# Fitting an antibody to a mixed polar and hydrophobic sheet

A β-sheet that displays carboxylates, threonines and lysines beside exposed hydrophobic side chains poses a double problem. A binder must cover the nonpolar surface while giving polar groups new partners for the water they lose. Here the site lay on a T9SS type A sorting domain-containing protein from a Winogradskyella species, and the binder was an antibody Fv.

Target sequence: FEIVFQNNTLSTDDEIIQDNGLSIVELTDGNVQFTIKNSNLTIDTVTIFDLQGRLIYDLDGDNSIEIYNLSNLGTSAYIAKVLLSNGQTVTQKSIKK

Starting design: VH: QVQLQQSGPGLVKPSGTLSLTCAVSGASISNDYDLSWVRQSPGRGLEWIGGIFDNVLILYSPSLKSRVTMSVDQPKNQFSLHLTSVTAADTAVYYCARDNGPDSYWGQGTLVTVSS VL: DIQLTQSPSSLSVSVGDRVTITCRASQANIKTIAWYQQKPGKAPKLLLYASSNLQSGVPSRFSGSGSGTDFTLTISSLQPEDFATYYCQHGGEGYFFGGGTKVEIK

Here is the predicted structure of the unmutated complex.
Amino acid sequence: FEIVFQNNTLSTDDEIIQDNGLSIVELTDGNVQFTIKNSNLTIDTVTIFDLQGRLIYDLDGDNSIEIYNLSNLGTSAYIAKVLLSNGQTVTQKSIKK
Amino acid sequence: QVQLQQSGPGLVKPSGTLSLTCAVSGASISNDYDLSWVRQSPGRGLEWIGGIFDNVLILYSPSLKSRVTMSVDQPKNQFSLHLTSVTAADTAVYYCARDNGPDSYWGQGTLVTVSS
Amino acid sequence: DIQLTQSPSSLSVSVGDRVTITCRASQANIKTIAWYQQKPGKAPKLLLYASSNLQSGVPSRFSGSGSGTDFTLTISSLQPEDFATYYCQHGGEGYFFGGGTKVEIK
């Protein structure tokens, strides 16, 4: 199953606008795909926190699309802090099923 | 122009609470970027205290986590630092920053002295 | 935990000299760092972001390079206004600074 989260909204309740080009999608095998839609940027790191700010994962990246096994989260909400190749970070809430 | 203006007392008694506020002008903090507090003492250089990331995550330096609280006042376009149980080791110049990649704006710095 | 070790901690140089400052990361998965300049009584000022990109208004005599564990800041011909302390920084899981490198007049 696939869920796309977008920050900020200018519109109705059924539209999700993707902030900064980051997409987080859980794949059917339970892995989680992180995608930076700006093809000039790559993911340097993905840091996963629980809602209390506890560090759960510190993941390495090299590409604009990365797939990780986040099974240690179980079924829970989490926060992903993504460091990009231009030195900017993007922080976004998501849900692991 | 984005500007960060710091305020707060420069003298704090031991075991007291250090409290500083950073007022942001020229940009809103409601669609937030990385907001940080950094301090600098002669013995330790620049030390990150904590940060607020896109208004969804607050992280604190592990060495200060038990004593530090940060918060945002969106109506006032301000963010604040509170550090409890201070000692002489907390004497430093404290800076606020709005810093994310090429976006880098710093407050003027506040010397806070912990002394009787 | 990521640590950034700068070397040298200080150096004594003359105007016109080529200056090289190194920043070594404790982990090889660090791909980018930032460099800051700080003069006495002033806040740090960003010079370079993402290892090699010059901030607006920074002279072209400043350059940066590196990957893996080793990153460098180079000043090709030191000017009088470049005497300052320089810090590297990484913004991965937190906001980690190097110990600083003081550049002073010989």

All structures and mutational effects came from computation, and none was measured in the laboratory. In each round, a script mutated the working design, meaning the best design up to that point. Antibody residues are labelled heavy or light, and all others belong to the target. Numbering runs sequentially along each chain.

## Round 1: heavy L59D and N100S

Heavy Leu59 rested against target Phe49, while heavy Asn100 contacted Gln88 and hydrogen-bonded to the Thr89 backbone. With aspartate and serine in their places, the variant came out far behind in the prediction and was discarded. It could not be positioned reliably, although a carboxylate would plausibly be a poor neighbour for the phenyl ring.

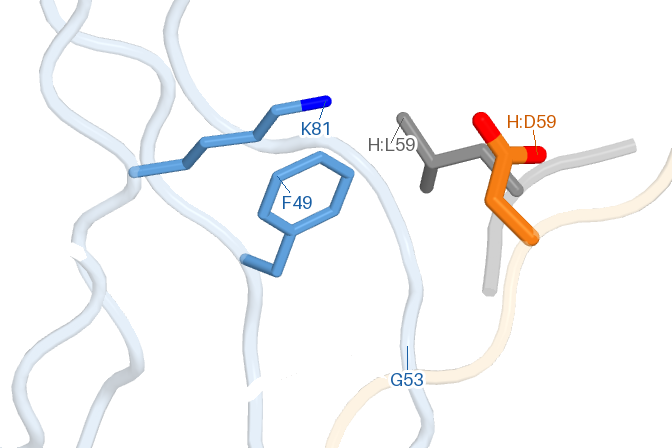
Heavy L59D is shown near target Phe49, Gly53 and Lys81, with the old side chain gray, the new one orange and target residues blue. Throughout, dashed lines are the polar contacts of just the one model drawn; the text goes by what most predictions agree on, which may be fewer bonds.

## Round 2: heavy V56I and P102I, light T32Q

Heavy Val56 lay against target Ile79, Thr91 and Lys93, heavy Pro102 met Gln88, and light Thr32 hydrogen-bonded to Asp44. The modelled interaction got stronger when all three were enlarged, and the variant became the working design.

Heavy Ile56 kept the same partners, and heavy Ile102 added Gly87. Light Gln32 retained the Asp44 bond while reaching Leu83 and bonding to the Leu84 backbone. Greater reach probably helped, though no single mutation could be credited.

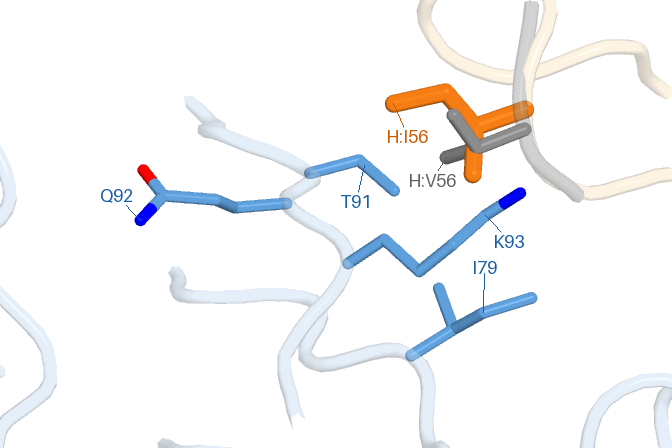
Heavy V56I is shown by target Ile79, Thr91 and Lys93, with the old binder laid onto the new pose.

## Round 3: heavy Y33K and L59G

Lysine replaced heavy Tyr33, which had no consistent partner, and glycine replaced heavy Leu59, the neighbour of target Phe49. The pair was predicted to be harmful and was dropped. Heavy Lys33 found no steady partner either, and heavy Gly59 only grazed Phe1. Uncovering Phe49 may have contributed, as may the lost contact between heavy Leu57 and Ile79.

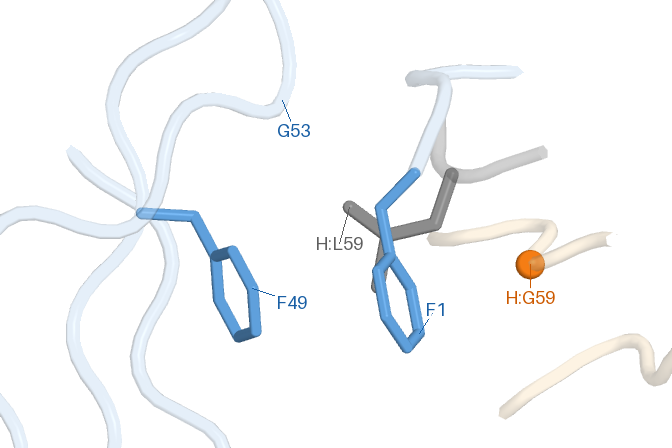
Heavy L59G appears with target Phe1, Phe49 and Gly53.

## Round 4: light N29I and Q32N

Light Asn29 brushed target Thr45, Asp58 and Asp60, whereas light Gln32 engaged Asp44, Leu83 and Leu84. The modelled interaction became much weaker with isoleucine and asparagine there, so neither was kept. No dependable structure emerged. The shorter amide may have failed to span both hydrogen-bond partners, but the two mutations were not separated.

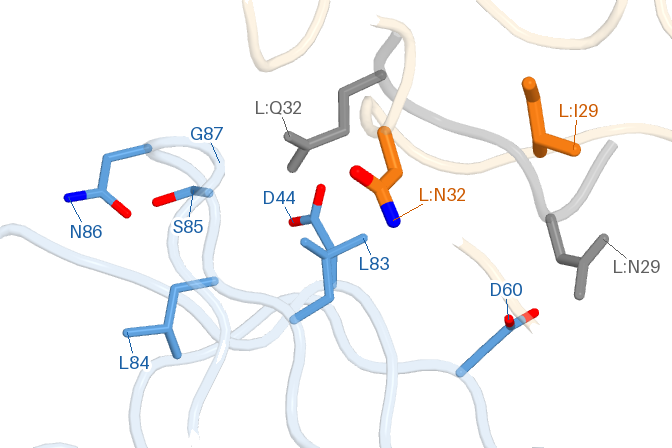
Light Q32N and N29I are laid onto the earlier pose near target Asp44, Asp60, Leu83 and Leu84.

## Round 5: heavy D34R and I56L, light K31L

Heavy Asp34 hydrogen-bonded to target Thr89, and heavy Ile56 covered Ile79, Thr91 and Lys93. Light Lys31 touched Asp44 and bonded to the Gly61 backbone. Their replacement was predicted to be very harmful and was rejected. The binding geometry was uncertain, but reversing one charge and removing another beside acidic residues were both plausible costs.

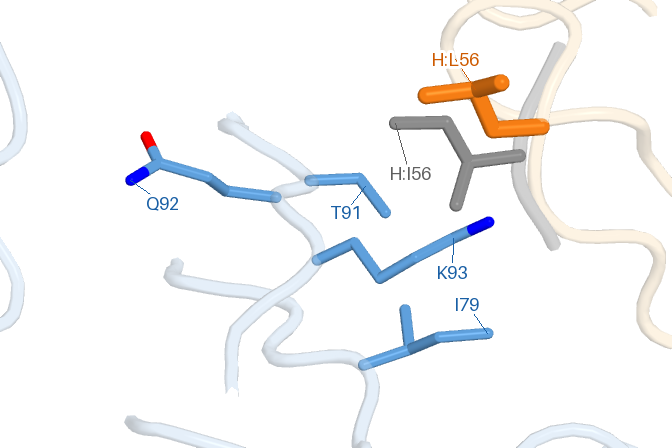
Heavy I56L is superimposed on the earlier pose beside target Ile79, Thr91 and Lys93.

## Round 6: heavy R98N and Y105L

Neither heavy Arg98 nor heavy Tyr105 touched the target consistently. The double mutant fell behind in the prediction and was set aside. The new residues also lacked steady partners, so direct contacts did not explain the loss. The antibody shifted, possibly because these positions supported the third heavy-chain loop.

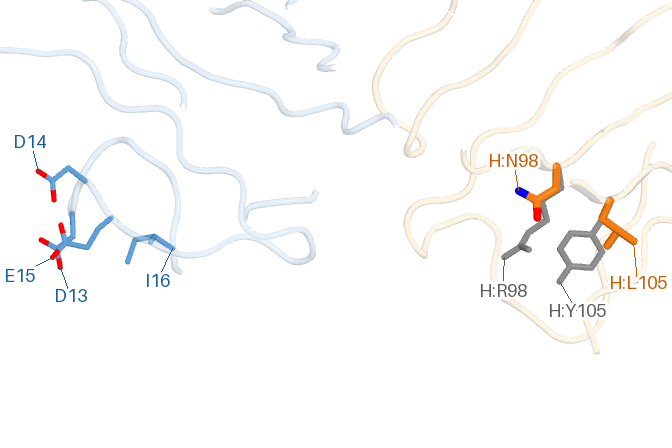
Heavy Y105L and R98N appear with target Asp13, Asp14, Glu15 and Ile16.

## Round 7: heavy I58T, light E93R

Heavy Ile58 had no regular contact, and light Glu93 skimmed target Thr47, Phe49 and Leu55. Threonine and arginine at these positions put the variant ahead in the prediction, and both were carried forward.

Light Arg93 lay against Asp58 and formed a salt bridge with it, while heavy Thr58 merely grazed Gly53. Exchanging a negative charge for a positive one near a carboxylate was the likelier source of the gain, though the two mutations were not separated.

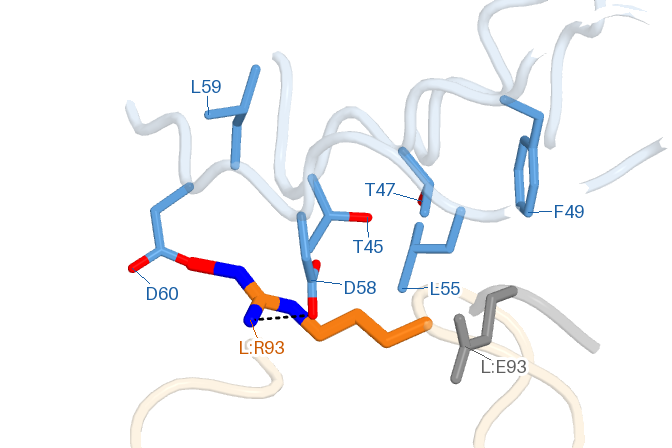
Light E93R is shown with target Thr47, Phe49, Leu55 and Asp58.

## Round 8: light Q32F and R93L

Hydrophobic residues replaced light Gln32, which bonded to target Asp44 and the Leu84 backbone, and light Arg93, the partner of Asp58. The modelled interaction weakened sharply, and the working design stood. Light Phe32 touched Asp44 and Ser85, and light Leu93 touched Thr47 and Leu55. These contacts apparently could not repay the lost hydrogen bonds and salt bridge.

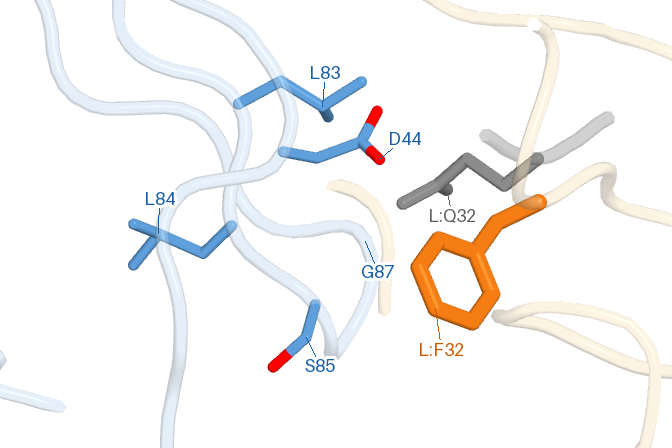
Light Q32F appears among target Asp44, Leu83, Leu84 and Ser85.

## Round 9: heavy G101Q, light Q32R and R93E

Heavy Gly101 scarcely reached target Gly87, light Gln32 engaged Asp44, Leu83 and Leu84, and light Arg93 paired with Asp58. Together the three mutations were predicted to be harmful, and none was retained.

Heavy Gln101 met Gly87 and Gln88, and light Arg32 formed a salt bridge with Asp44 and bonded to the Ser85 backbone. Light Glu93, however, lost the Asp58 bridge, which may have outweighed those additions.

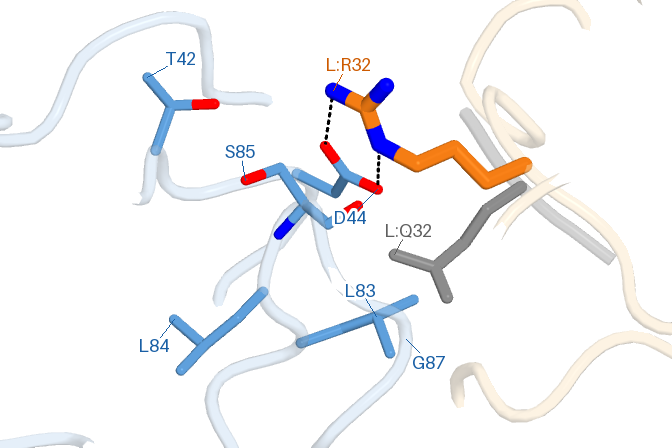
Light Q32R is drawn with target Asp44, Leu83, Leu84 and Ser85.

## Round 10: heavy D54N and L59K

Heavy Asp54 hydrogen-bonded to the backbone of target Thr91, and heavy Leu59 rested on Phe49 and Gly53. Mutation to asparagine and lysine was predicted to be harmless, but brought no clear gain and was not adopted.

Heavy Asn54 preserved the bond, suggesting that it needed no charge. Heavy Lys59 bonded to the Gly53 backbone and still covered Phe49, its methylene groups probably standing in for leucine.

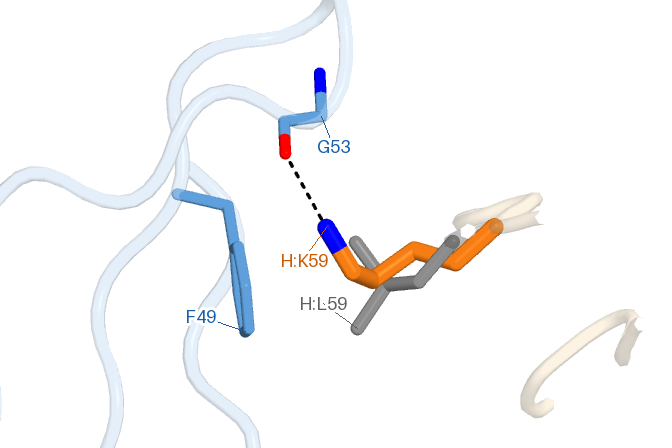
Heavy L59K is shown beside target Phe49 and Gly53.

## Round 11: heavy N100H, light Q32W

Aromatic residues replaced heavy Asn100, in faint contact with target Gly87 through Thr89, and light Gln32, the partner of Asp44, Leu83 and Leu84. The variant trailed far behind in the prediction and was abandoned. Heavy His100 contacted Ile17, while light Trp32 met Leu83 and Gly87 without either of glutamine's hydrogen bonds. The added bulk may also have displaced neighbours, since heavy Ile102 lost Gln88.

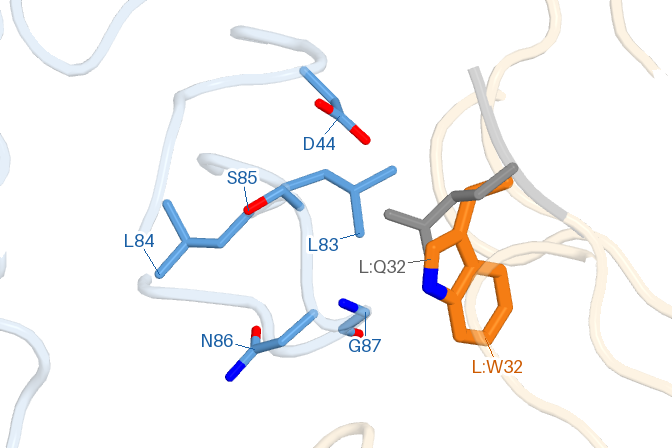
Light Q32W appears with target Asp44, Leu83, Leu84 and Gly87.

## Round 12: heavy D34G, light Y95R

Heavy Asp34 bonded to target Thr89, and light Tyr95 just reached Lys81. Glycine and arginine made the modelled interaction much weaker and were discarded. Without a trustworthy complex, the lost hydrogen bond and repulsion from Lys81 remained only possible explanations.

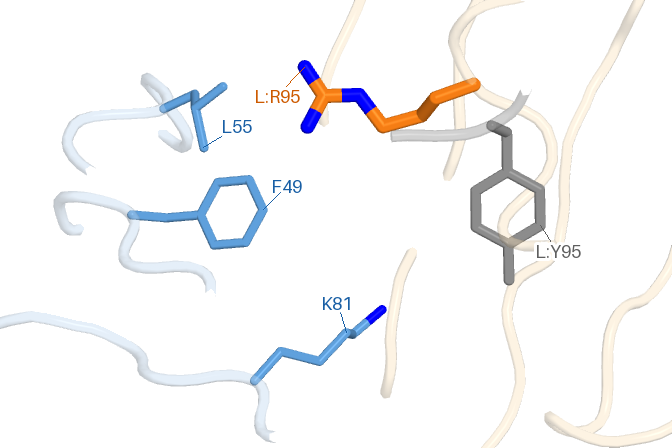
Light Y95R is drawn near target Phe49, Leu55 and Lys81.

## Round 13: heavy D54G, light N29I

Heavy Asp54 bonded to the backbone of target Thr91, and light Asn29 now bonded to Asp60. The variant with glycine and isoleucine came out ahead in the prediction and became the working design.

Both hydrogen bonds disappeared, but light Ile29 lay across Thr45, Asp58 and Asp60, heavy Ile56 gained Gln92 and Lys93, and heavy Ile102 regained Gly87. Broader packing apparently compensated. The result also suggested that light Q32N had been the liability in round 4, although the background differed.

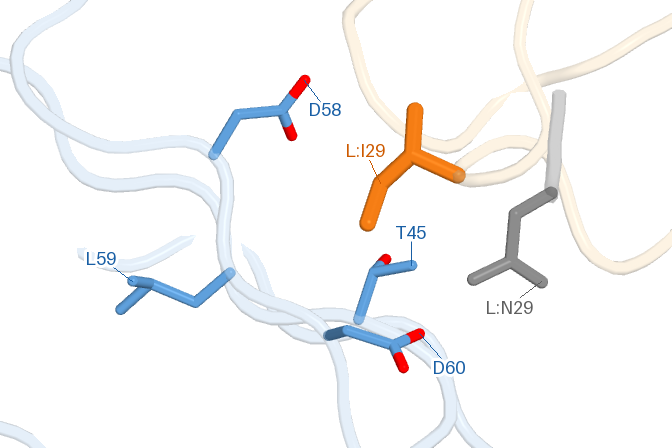
Light N29I is shown by target Thr45, Asp58 and Asp60, with the old binder laid onto the new pose.

## Round 14: heavy F53Q and G101I

The ring of heavy Phe53 leaned on target Lys81 and Thr91, while heavy Gly101 skimmed Gly87 and Gln88. These mutations were predicted to do substantial harm and were not kept.

Heavy Gln53 made only marginal contact, and heavy Ile101 pressed against Thr89. The antibody moved, and Thr89 lost its hydrogen bonds to heavy Asp34 and heavy Asn100. Crowding there, poorer contact with Lys81, or both could have been responsible.

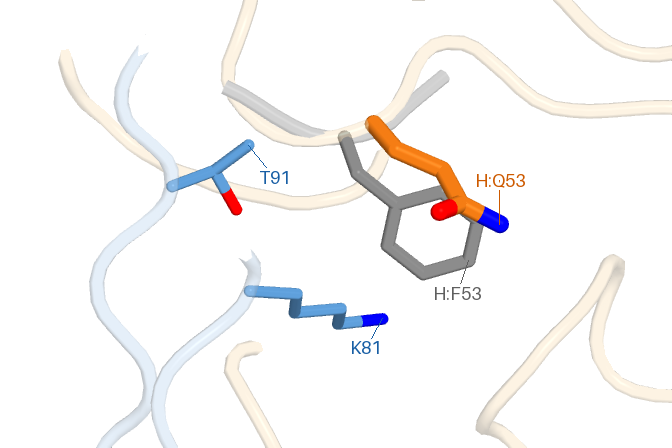
Heavy F53Q appears beside target Lys81 and Thr91.

## Round 15: heavy N31S and F53E, light G92I

Heavy Asn31 had no steady partner, heavy Phe53 covered target Lys81 and Thr91, and light Gly92 brushed Thr47 and Lys81. The triple mutant ran about level in the prediction, leaving the working design unchanged.

Heavy Ser31 remained unengaged, light Ile92 reached Leu83, and heavy Glu53 and heavy Asp34 both formed salt bridges with Lys81. These gains may have offset losing the ring and a hydrogen bond to Thr89.

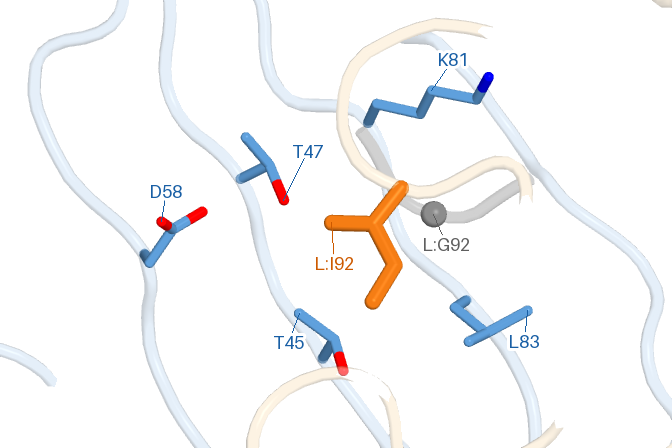
Light G92I is shown among target Thr47, Lys81 and Leu83.

## Round 16: heavy A27R and L57Y

Heavy Ala27 grazed target Glu15, and heavy Leu57 sat among Phe49, Ile79 and Thr91. With both enlarged, the modelled interaction got much weaker, and the variant was rejected. Tyrosine may have been too large for the hydrophobic patch, but there was no reliable structure to confirm this.

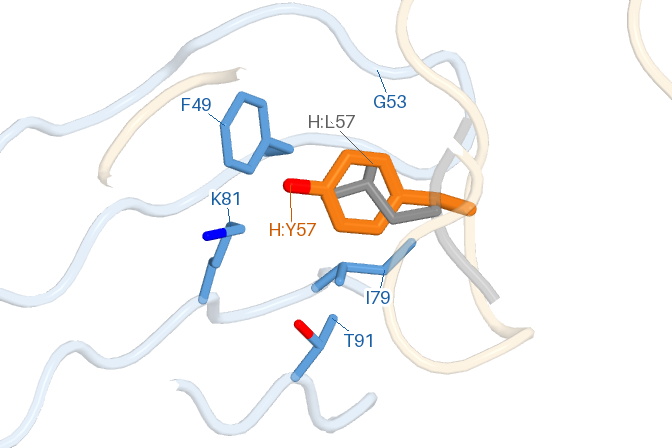
Heavy L57Y is overlaid on the earlier pose with target Phe49, Ile79 and Thr91.

## Round 17: heavy I56L and I102V, light Y49D

Heavy Ile56 contacted target Ile79 and Thr91 through Lys93, heavy Ile102 covered Gly87 and Gln88, and light Tyr49, in the framework, skimmed Asn86. The variant came out behind in the prediction and was dropped.

In a shifted complex, light Asp49 met Gly87, but heavy Leu56 lost Ile79 and heavy Val102 lost Gln88. The shape of isoleucine may therefore have mattered as well as its hydrophobicity.

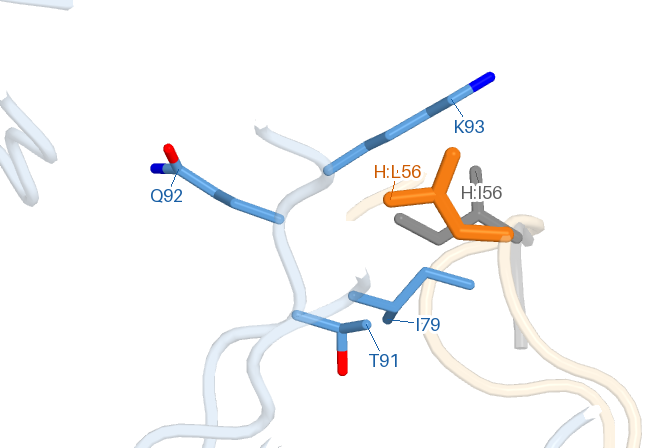
Heavy I56L appears with target Ile79, Thr91, Gln92 and Lys93.

## Round 18: light I29R and Q32H

Light Ile29 lay across target Thr45, Asp58 and Asp60, and light Gln32 engaged Asp44, Leu83 and Leu84. Arginine and histidine left the modelled interaction about as strong as before and were not adopted. The antibody shifted, with light Arg29 forming salt bridges to Asp58 and Asp60 and light His32 resting on Ser85. The new charge pairs plausibly balanced the lost hydrogen bonds.

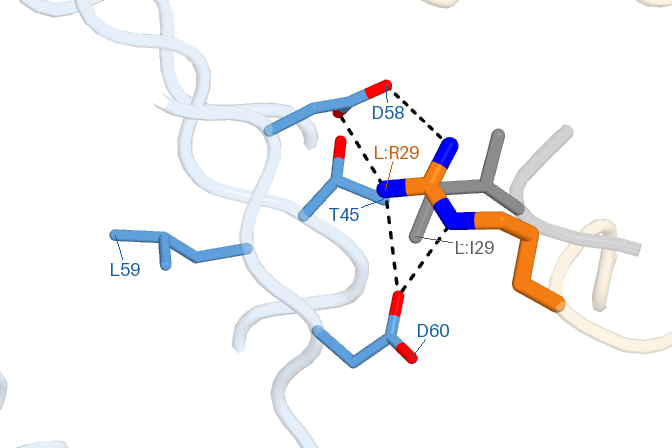
Light I29R is drawn with target Thr45, Asp58 and Asp60.

## The final design: heavy D54G, V56I, I58T and P102I, light N29I, T32Q and E93R

The best design overall came from round 13 and included the mutations of rounds 2 and 7. It finished far ahead of the starting antibody in the prediction, with a confidently modelled interface.

Final design: VH: QVQLQQSGPGLVKPSGTLSLTCAVSGASISNDYDLSWVRQSPGRGLEWIGGIFGNILTLYSPSLKSRVTMSVDQPKNQFSLHLTSVTAADTAVYYCARDNGIDSYWGQGTLVTVSS VL: DIQLTQSPSSLSVSVGDRVTITCRASQAIIKQIAWYQQKPGKAPKLLLYASSNLQSGVPSRFSGSGSGTDFTLTISSLQPEDFATYYCQHGGRGYFFGGGTKVEIK

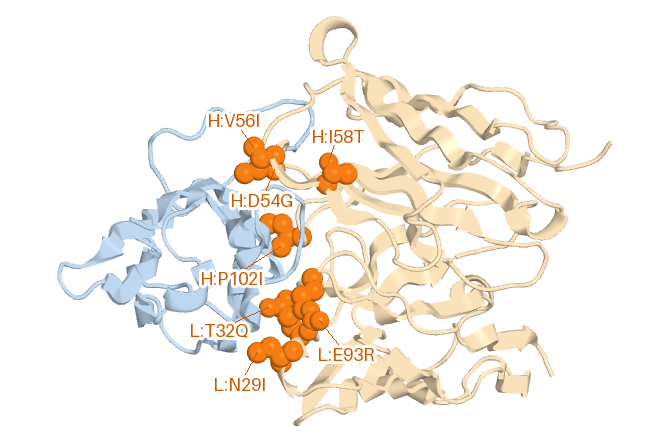
The whole final complex is shown with the target pale blue, the binder pale orange and the side chains that differ from the start as orange spheres.

## What the target wanted from a binder

Because mutations came in groups, the preferences at single positions remained inferences. On the heavy chain, the predictions favored aliphatic cover for target Phe49, Ile79 and Thr91, supplied by heavy Ile56, heavy Leu57 and a side chain with a substantial hydrocarbon portion, leucine or lysine, at heavy position 59. Target Lys81 accepted either a phenyl ring or a carboxylate at heavy position 53. Heavy Asp34 and the backbone of heavy Asn100 bonded to Thr89, beside heavy Ile102 on Gly87 and Gln88. At the periphery, heavy Tyr33 and heavy Arg98 met Glu15 in the final model.

On the light chain, the predictions favored hydrogen-bond donors and positive charge facing the aspartates. Light Gln32 spanned Asp44 and the Leu84 backbone, light Arg93 paired with Asp58, and light Lys31 paired with Asp60 and Asp62. Light position 29 accommodated either isoleucine for packing or arginine for salt bridges.

The predictions argued against glycine or aspartate at heavy position 59, tyrosine at heavy 57, leucine at heavy 56, and a shorter amide or large aromatic at light 32. Every variant that replaced heavy Asp34 or light Arg93 also fell behind in the prediction.